Mutating an antibody Fv against a bacterial cupin domain

An aspartate in a loop of the target, a bacterial cupin type-2 domain-containing protein, lay between the heavy chain (HC) and light chain (LC) of an antibody Fv and touched both. All structures and binding effects here were model predictions, and experiments might show otherwise.

Target sequence: MKKCVDYFKEAEFLEEALNKVTHIKTEELGSDVYYFKSGQVLDFHRHKSDQIFFVLKGEGTFYLEDQDGNTEQYDVRPGFSMLAPKTVWHKLVNTGSDELIAVQVTYLPTDLEQKK

Starting Fv: VH: DVQLQESGPSLVKPSQTLSLTCSVTGDSITSNPWSWIRKFPGNRLEYMGYVDYDGNTSYNPSLKSRISITRDTSKNQYYLDLNSVTTEDTATYYCANNSNGYWGQGTLVTVSA VL: DIVLTQSPATLSVTPGNSVSLSCRASQSISKMLHWYQQKSHESPRLLIKFASMSVSGIPSRFSGSGSGTDFTLSINSVETEDFGMYFCQQTFTRYRTFGGGTKLEIK

Computed backbone of the complex, before any changes:
Amino acid sequence: MKKCVDYFKEAEFLEEALNKVTHIKTEELGSDVYYFKSGQVLDFHRHKSDQIFFVLKGEGTFYLEDQDGNTEQYDVRPGFSMLAPKTVWHKLVNTGSDELIAVQVTYLPTDLEQKK
Amino acid sequence: DVQLQESGPSLVKPSQTLSLTCSVTGDSITSNPWSWIRKFPGNRLEYMGYVDYDGNTSYNPSLKSRISITRDTSKNQYYLDLNSVTTEDTATYYCANNSNGYWGQGTLVTVSA
Amino acid sequence: DIVLTQSPATLSVTPGNSVSLSCRASQSISKMLHWYQQKSHESPRLLIKFASMSVSGIPSRFSGSGSGTDFTLSINSVETEDFGMYFCQQTFTRYRTFGGGTKLEIK
Repeated sequence: MKKCVDYFKEAEFLEEALNKVTHIKTEELGSDVYYFKSGQVLDFHRHKSDQIFFVLKGEGTFYLEDQDGNTEQYDVRPGFSMLAPKTVWHKLVNTGSDELIAVQVTYLPTDLEQKK
Repeated sequence: DVQLQESGPSLVKPSQTLSLTCSVTGDSITSNPWSWIRKFPGNRLEYMGYVDYDGNTSYNPSLKSRISITRDTSKNQYYLDLNSVTTEDTATYYCANNSNGYWGQGTLVTVSA
Repeated sequence: DIVLTQSPATLSVTPGNSVSLSCRASQSISKMLHWYQQKSHESPRLLIKFASMSVSGIPSRFSGSGSGTDFTLSINSVETEDFGMYFCQQTFTRYRTFGGGTKLEIK
């Protein structure tokens, strides 16, 4: 398990989809970094745990939708932090022309997988 | 190279449950939301729902009492269950990657007595 | 619920001419609108994402424009392989609604 990571040096962008990488994870704390080429999306999803995102590079648009259909939208750039509250649907999109890098931190567990 | 393949019965009787499997290769089913979409006779597309990165689901409200989407991360598969089908559920069913335009080839399911 | 209205339902065109296909949303969906092509016996193919962003492997004669409620797919110099169905889809909400489609056919 890595205890220190350089997200810019470790960056890898994929042609087919955003690249989500887990470098740091403990039993209680999770962190993922997301590497987006232009037009790539972290689509609407939700968790049991609150999540905080940080924009490290580039610009994007952050969306929230609650269970009642209330919506929020934020244009974000480096230095922004974004809260995805537990149970609220959230989406992050690289709507620009340059690369977007965002890191997310949350407490675990986020959700139980539904199994068939 | 992402590939999706639908499998399941081609004929289902009214009032039964339609059950389909999507097998995914070239990507992990935890890396994207994965969808079920159907095309009716007459070329109308209906988005049925998806399972997200953590296994949470979002369903088309018109189907919410009948639909279940589940997954098995160890098999890299996800599933559609549609309960209480009628002849109006006859359609070509597609599994798809929600954000990147990857679709299975589709499987025609006919609901008939 | 977001309704996408595509017009015309059918568009007849002579190969070599240019066409525009319309998709109108019942409320603003920002740029969260995507265009698909579906030919007979094929799965849908993504042509344009986020209203105007090109997709790798798609011919440059396909382009998209619009934001908010009014969106256009343009095909410059239609080729014979372009005939088929065209659908718009919104991803502004988690319900990801499709439009009713436009059939592009030879005149």

Numbering ran sequentially along each chain, and residues without an HC or LC label belong to the target. The aspartate, D43, began a loop stretch running to H47, most of it held by HC CDR2. The LC covered neighbouring strands bearing V41, Y63, E65 and K91. Each candidate was built on the baseline, the best design so far.

For HC D52->F + LC S30->T, the predicted interface was far worse than the baseline's. HC D52 had packed against H45 and hydrogen-bonded to the R46 backbone, while LC S30 only grazed Y63 and Q73. A phenyl ring cannot make that bond, a plausible cause, although no reliable pose emerged to check it.

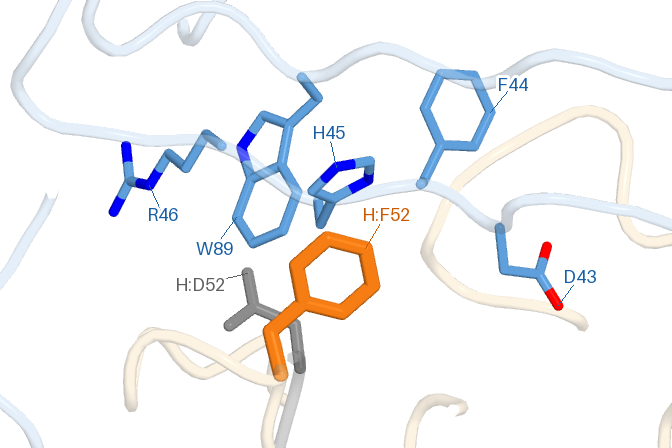
HC D52->F overlaid on the baseline pose near H45 and R46, with the old side chain gray, the new one orange and target residues blue. In every panel, a dashed line is a polar contact in that particular model; the discussion ignores those that don't recur across predictions.

LC T91->Q + LC T93->V could be called neutral for predicted binding. In CDR3, LC Q91 kept the backbone bond to K91 and added a hydrogen bond to D43, while LC V93 stayed peripheral. Elsewhere, HC Y50 lost its packing on W89 and HC D52 its bond to R46, perhaps cancelling the gain. The baseline stood.

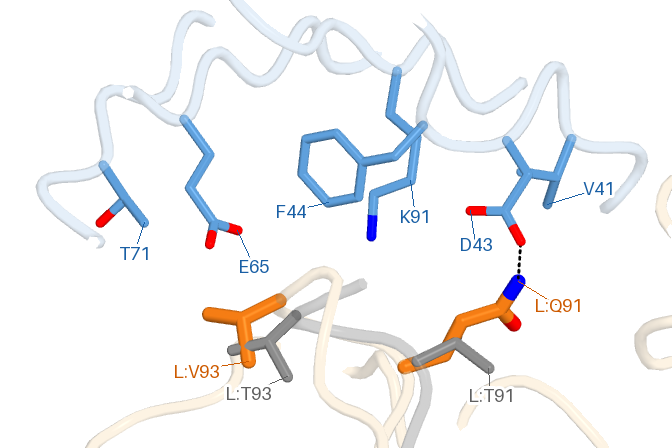
LC T91->Q + LC T93->V beside D43, F44, E65 and K91.

With HC Y50->H + HC S99->D, the complex was predicted to form far less readily. HC Y50 had bonded to the F44 backbone and leaned on W89, a reach the shorter histidine might not match. The new CDR3 aspartate may also have repelled nearby D43. The pose was too uncertain to distinguish these explanations.

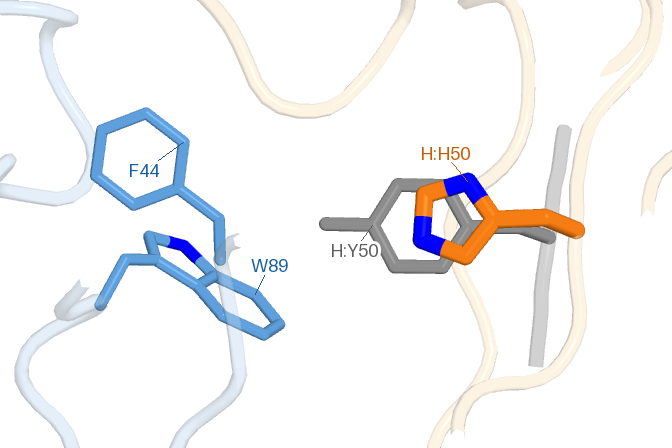
HC Y50->H with F44 and W89.

Predicted affinity for HC N100->G + LC R96->H was severely compromised, leaving no dependable pose. HC N100 had bonded to the E16 backbone, and LC R96 had formed a salt bridge with D43. Histidine, shorter and mostly uncharged, was probably a poor partner for that carboxylate.

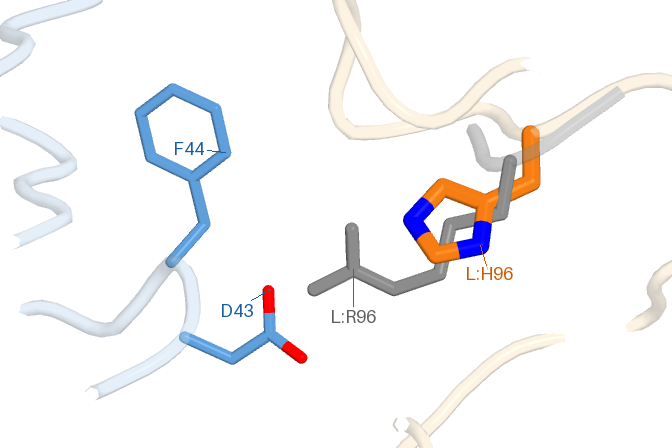
LC R96->H overlaid on the baseline pose near D43 and F44.

Next, HC D54->V + HC Y102->L was examined. Predicted binding was greatly diminished, and the Fv's placement became uncertain. Valine removed an acid lying close to D111, but also gave up a hydrogen bond to H47. Leucine replaced a CDR3 ring that had rested on E16. Either loss may have outweighed any relief of repulsion.

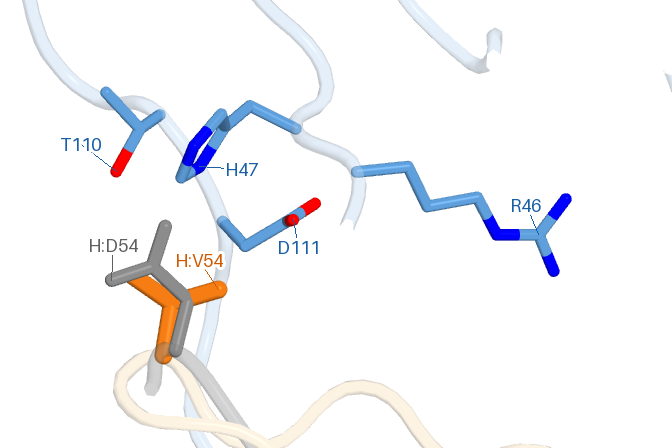
HC D54->V overlaid on the baseline pose near H47 and D111.

The interface modelled for HC S99->A + LC S30->P was much poorer than the baseline's and had no settled geometry. Both serines had scarcely touched the target, so lost contacts explained little. Proline may have distorted the LC CDR1 backbone.

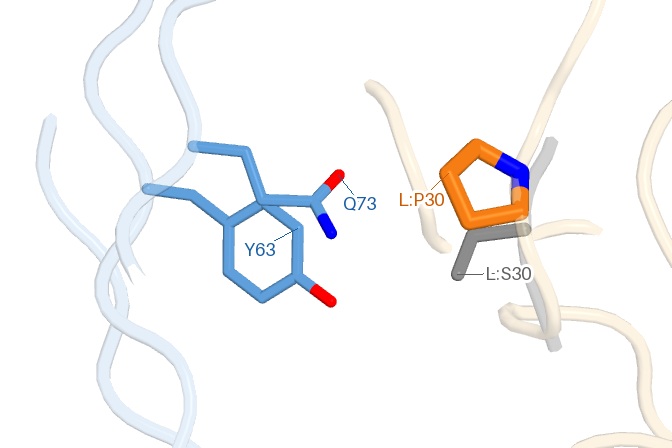
LC S30->P with Y63 and Q73.

HC S99->L + HC N100->G counted as a loser in predicted binding, by a plain rather than a large margin. Glycine dropped the side-chain bond to the E16 backbone, and leucine put a greasy group near charged D43. Without a trustworthy pose, both remained possible causes.

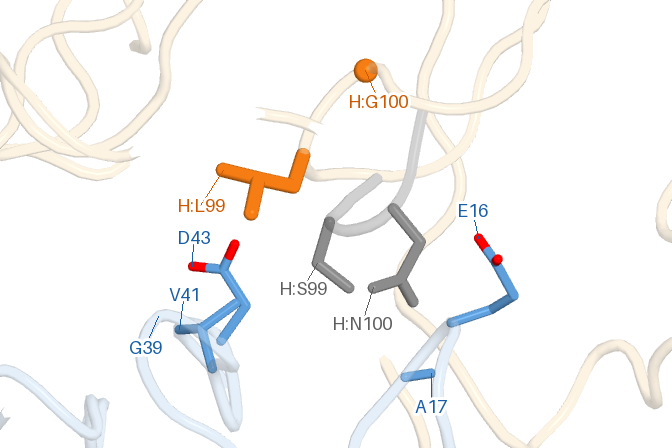
HC S99->L + HC N100->G near E16, A17 and D43.

Given HC N100->G + LC R94->N, the Fv was expected to associate much less readily, and it found no convincing pose. LC R94 had lain against F44 and W89 while pairing with E65. Asparagine offered neither the length nor the charge, though the glycine again clouded attribution.

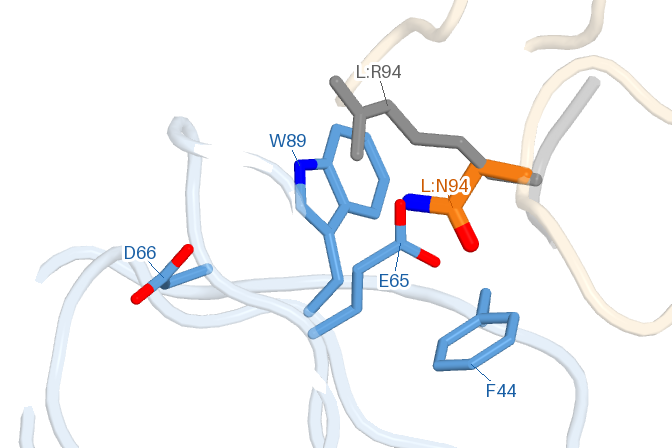
LC R94->N overlaid on the baseline pose near F44, E65 and W89.

For HC S99->G + LC T93->W, computed affinity fell steeply and no pose was well supported. Neither original residue had made more than a glancing contact. Glycine may have loosened HC CDR3, or tryptophan may have crowded F44 and E65 at a position where valine had appeared tolerable.

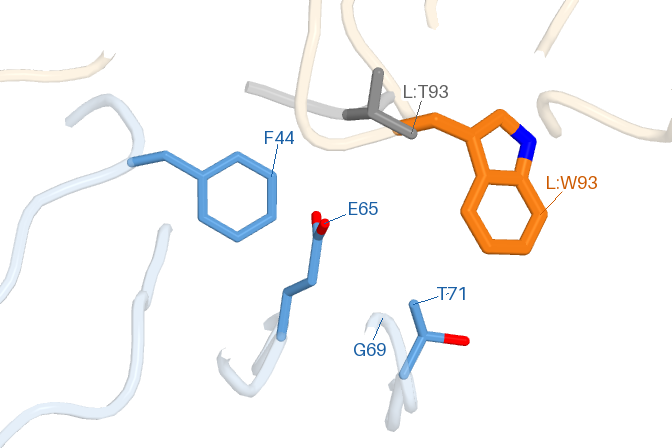
LC T93->W overlaid on the baseline pose near F44, E65 and T71.

HC N56->P + HC N98->Q was then tested. Modelled binding dropped sharply, with no clear docking. HC N56 had bonded to D111 and the R46 backbone, which proline could not do. Glutamine retained the amide that HC N98 had offered D43, but its extra carbon may have misplaced it.

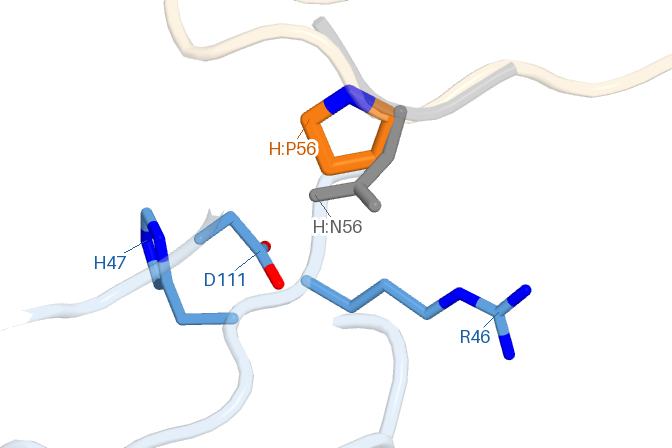
HC N56->P overlaid on the baseline pose near R46 and D111.

With HC Y50->F + LC R94->W, the predicted interface was far inferior to the baseline's and poorly defined. Both replacements could in principle pack against W89, but they removed the hydroxyl that bonded to F44 and the charge that paired with E65. Aromatic surface alone seemed insufficient.

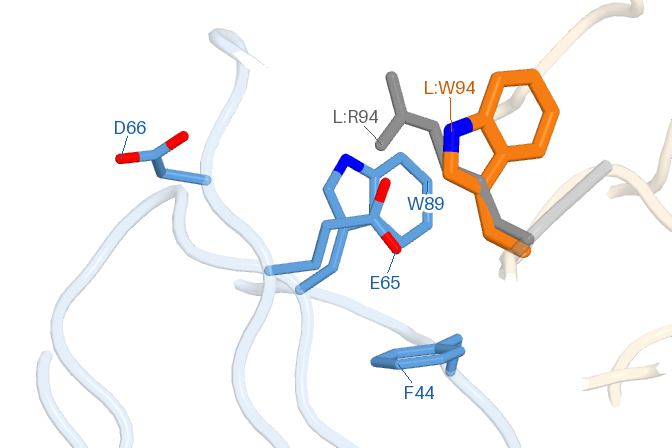
LC R94->W overlaid on the baseline pose near F44, E65 and W89.

HC Y53->F + HC G55->A proved a heavy loser in predicted binding and gave no credible pose. HC Y53 had packed on L42 and H45 and bonded to the D43 backbone; phenylalanine kept the ring but lacked the hydroxyl. HC G55 had no stable contact, so alanine might have acted through loop shape.

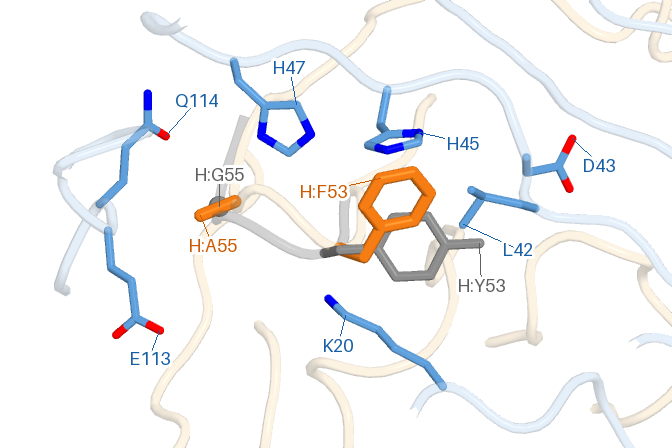
HC Y53->F + HC G55->A overlaid on the baseline pose near L42, D43 and H45.

Carrying HC Y53->F + LC F92->P, the complex was predicted to assemble far less easily, again without a secure pose. The same hydroxyl was missing, and proline also removed the LC CDR3 ring that had covered Y63. The repeat cast suspicion on the hydroxyl without isolating it.

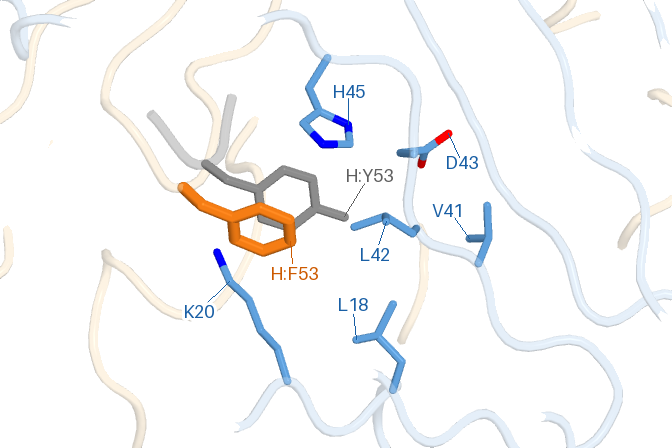
HC Y53->F overlaid on the baseline pose near L42, D43 and H45.

Expected affinity for HC Y53->T + HC T57->L was badly compromised, and the pose was unresolved. HC T57 had only brushed W89. Threonine at HC 53 had a hydroxyl, but probably too short a reach for D43 and no ring for L42 and H45.

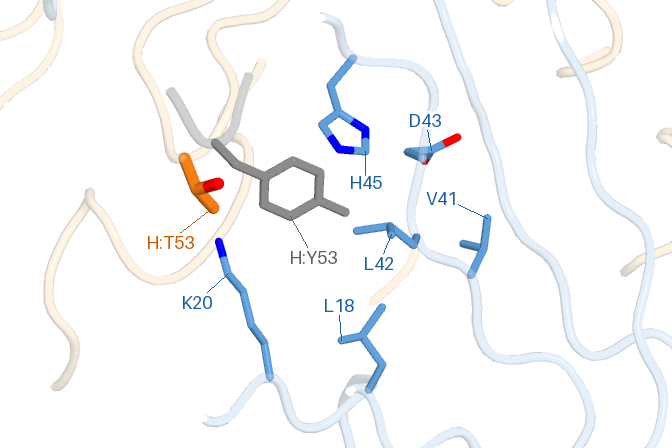
HC Y53->T overlaid on the baseline pose near L42, D43 and H45.

HC P33->F + HC N56->S was examined next. Predicted binding was much reduced, with no firm placement. In CDR1, compact HC P33 had sat against D43, where a phenyl ring might not fit. Serine was polar, but perhaps too short to bridge R46 and D111 as asparagine had.

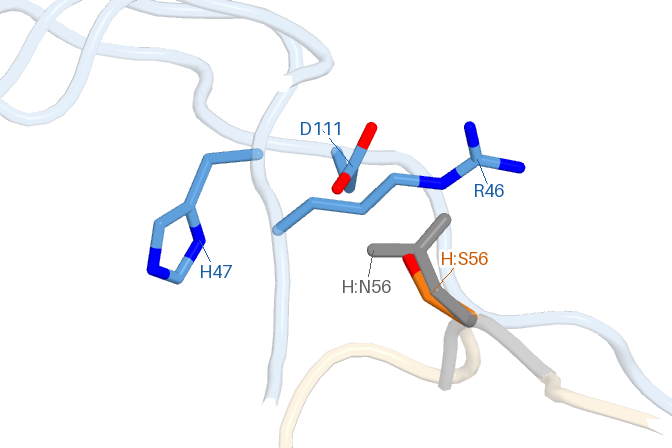
HC N56->S overlaid on the baseline pose near R46 and D111.

For LC I29->V + LC M32->E, the predicted interface was far better than the baseline's. In CDR1, LC M32 had merely packed on Y63. Glutamate kept that packing, hydrogen-bonded to Y63 and formed a salt bridge with K91. LC R94 also gained a bond to the D66 backbone, while HC Y102 lost its packing on E16. Since LC 29 had no lasting target contact in either form, the glutamate was the likelier cause. Both mutations entered the baseline.

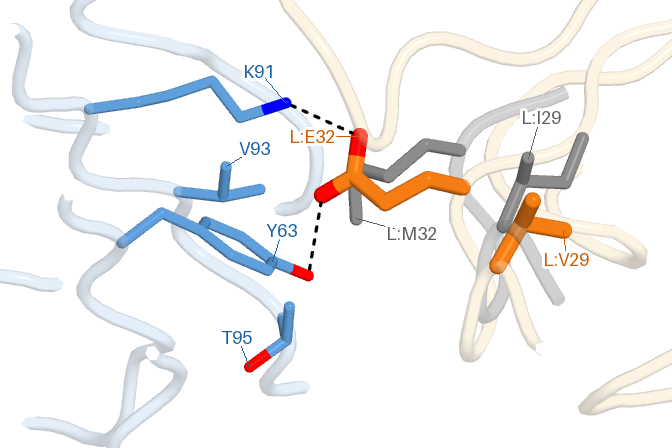
LC M32->E + LC I29->V with Y63, K91 and V93.

HC G55->A + LC F92->W came out a loser for predicted binding. LC F92 had packed on Y63 and T71; tryptophan kept both, reached Q73 and added a bond from its backbone to T71. HC A55 stayed clear of the target. The contacts did not explain the decline, though alanine may have strained HC CDR2. Neither mutation was kept.

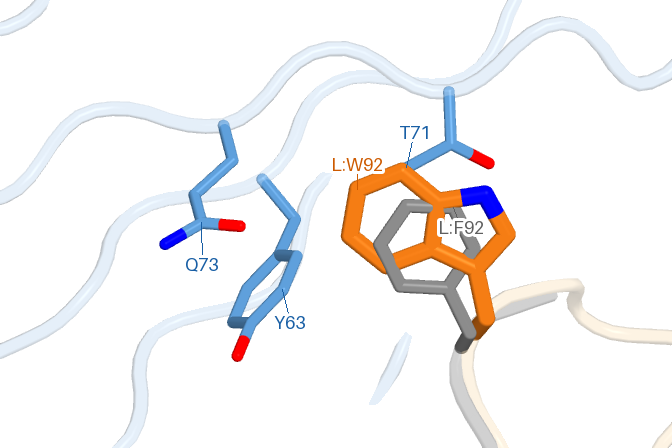
LC F92->W with Y63, T71 and Q73.

With LC V29->I + LC Y95->S, the complex was predicted to form more readily. The first mutation restored the original isoleucine, still away from the target. The second removed a CDR3 tyrosine that had skimmed E65 and Q67, and serine made no persistent contact. Any benefit was presumably indirect, perhaps letting neighbouring LC R94 settle against E65. Both were kept.

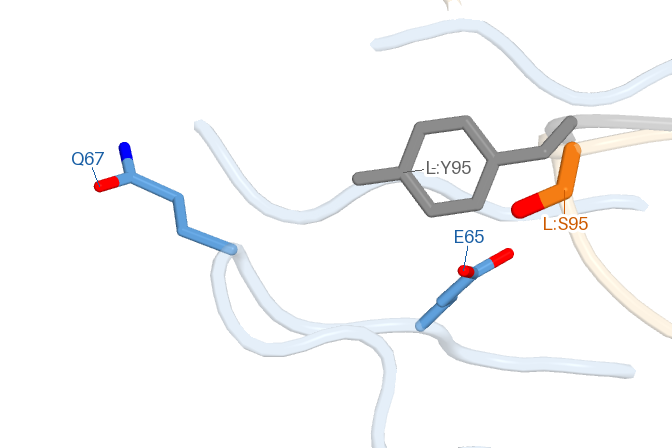
LC Y95->S with E65 and Q67.

This candidate was the best overall. It differed from the start only by LC M32->E + LC Y95->S, and its predicted binding was far better, with a confidently modelled interface.

Final Fv: VH: DVQLQESGPSLVKPSQTLSLTCSVTGDSITSNPWSWIRKFPGNRLEYMGYVDYDGNTSYNPSLKSRISITRDTSKNQYYLDLNSVTTEDTATYYCANNSNGYWGQGTLVTVSA VL: DIVLTQSPATLSVTPGNSVSLSCRASQSISKELHWYQQKSHESPRLLIKFASMSVSGIPSRFSGSGSGTDFTLSINSVETEDFGMYFCQQTFTRSRTFGGGTKLEIK

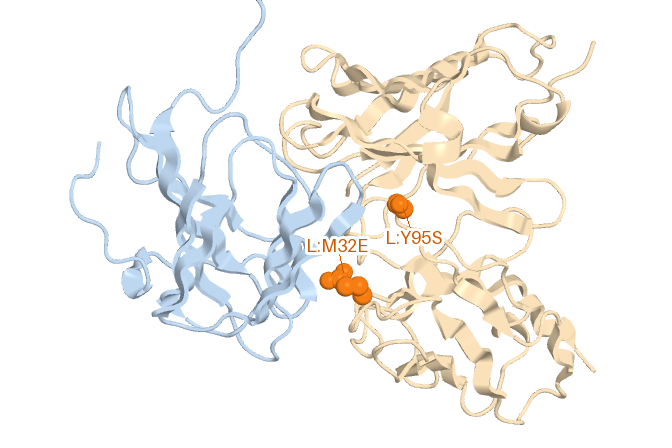
The final complex, with the target pale blue, the Fv pale orange and side chains that differ from the start as orange spheres.

The predictions favored complementary charges on the LC: an acid at LC 32 for K91 and Y63, and arginines at LC 94 and LC 96 for E65 and D43. On the HC, they favored tyrosines at HC 50 and HC 53, which combined ring packing with backbone hydrogen bonds, and short polar residues at HC D52, HC D54 and HC N56 along H45 to H47. The best design also retained compact HC P33 against D43, nonpolar LC F50 and LC M53 around G39, LC F92 on Y63, and a small residue at LC 95.

The changes to avoid were those that stripped these hydroxyls or charges, introduced proline into contact loops, or added bulk on the assumption that more contact meant better predicted binding. Because every candidate carried paired mutations, each preference remained an inference.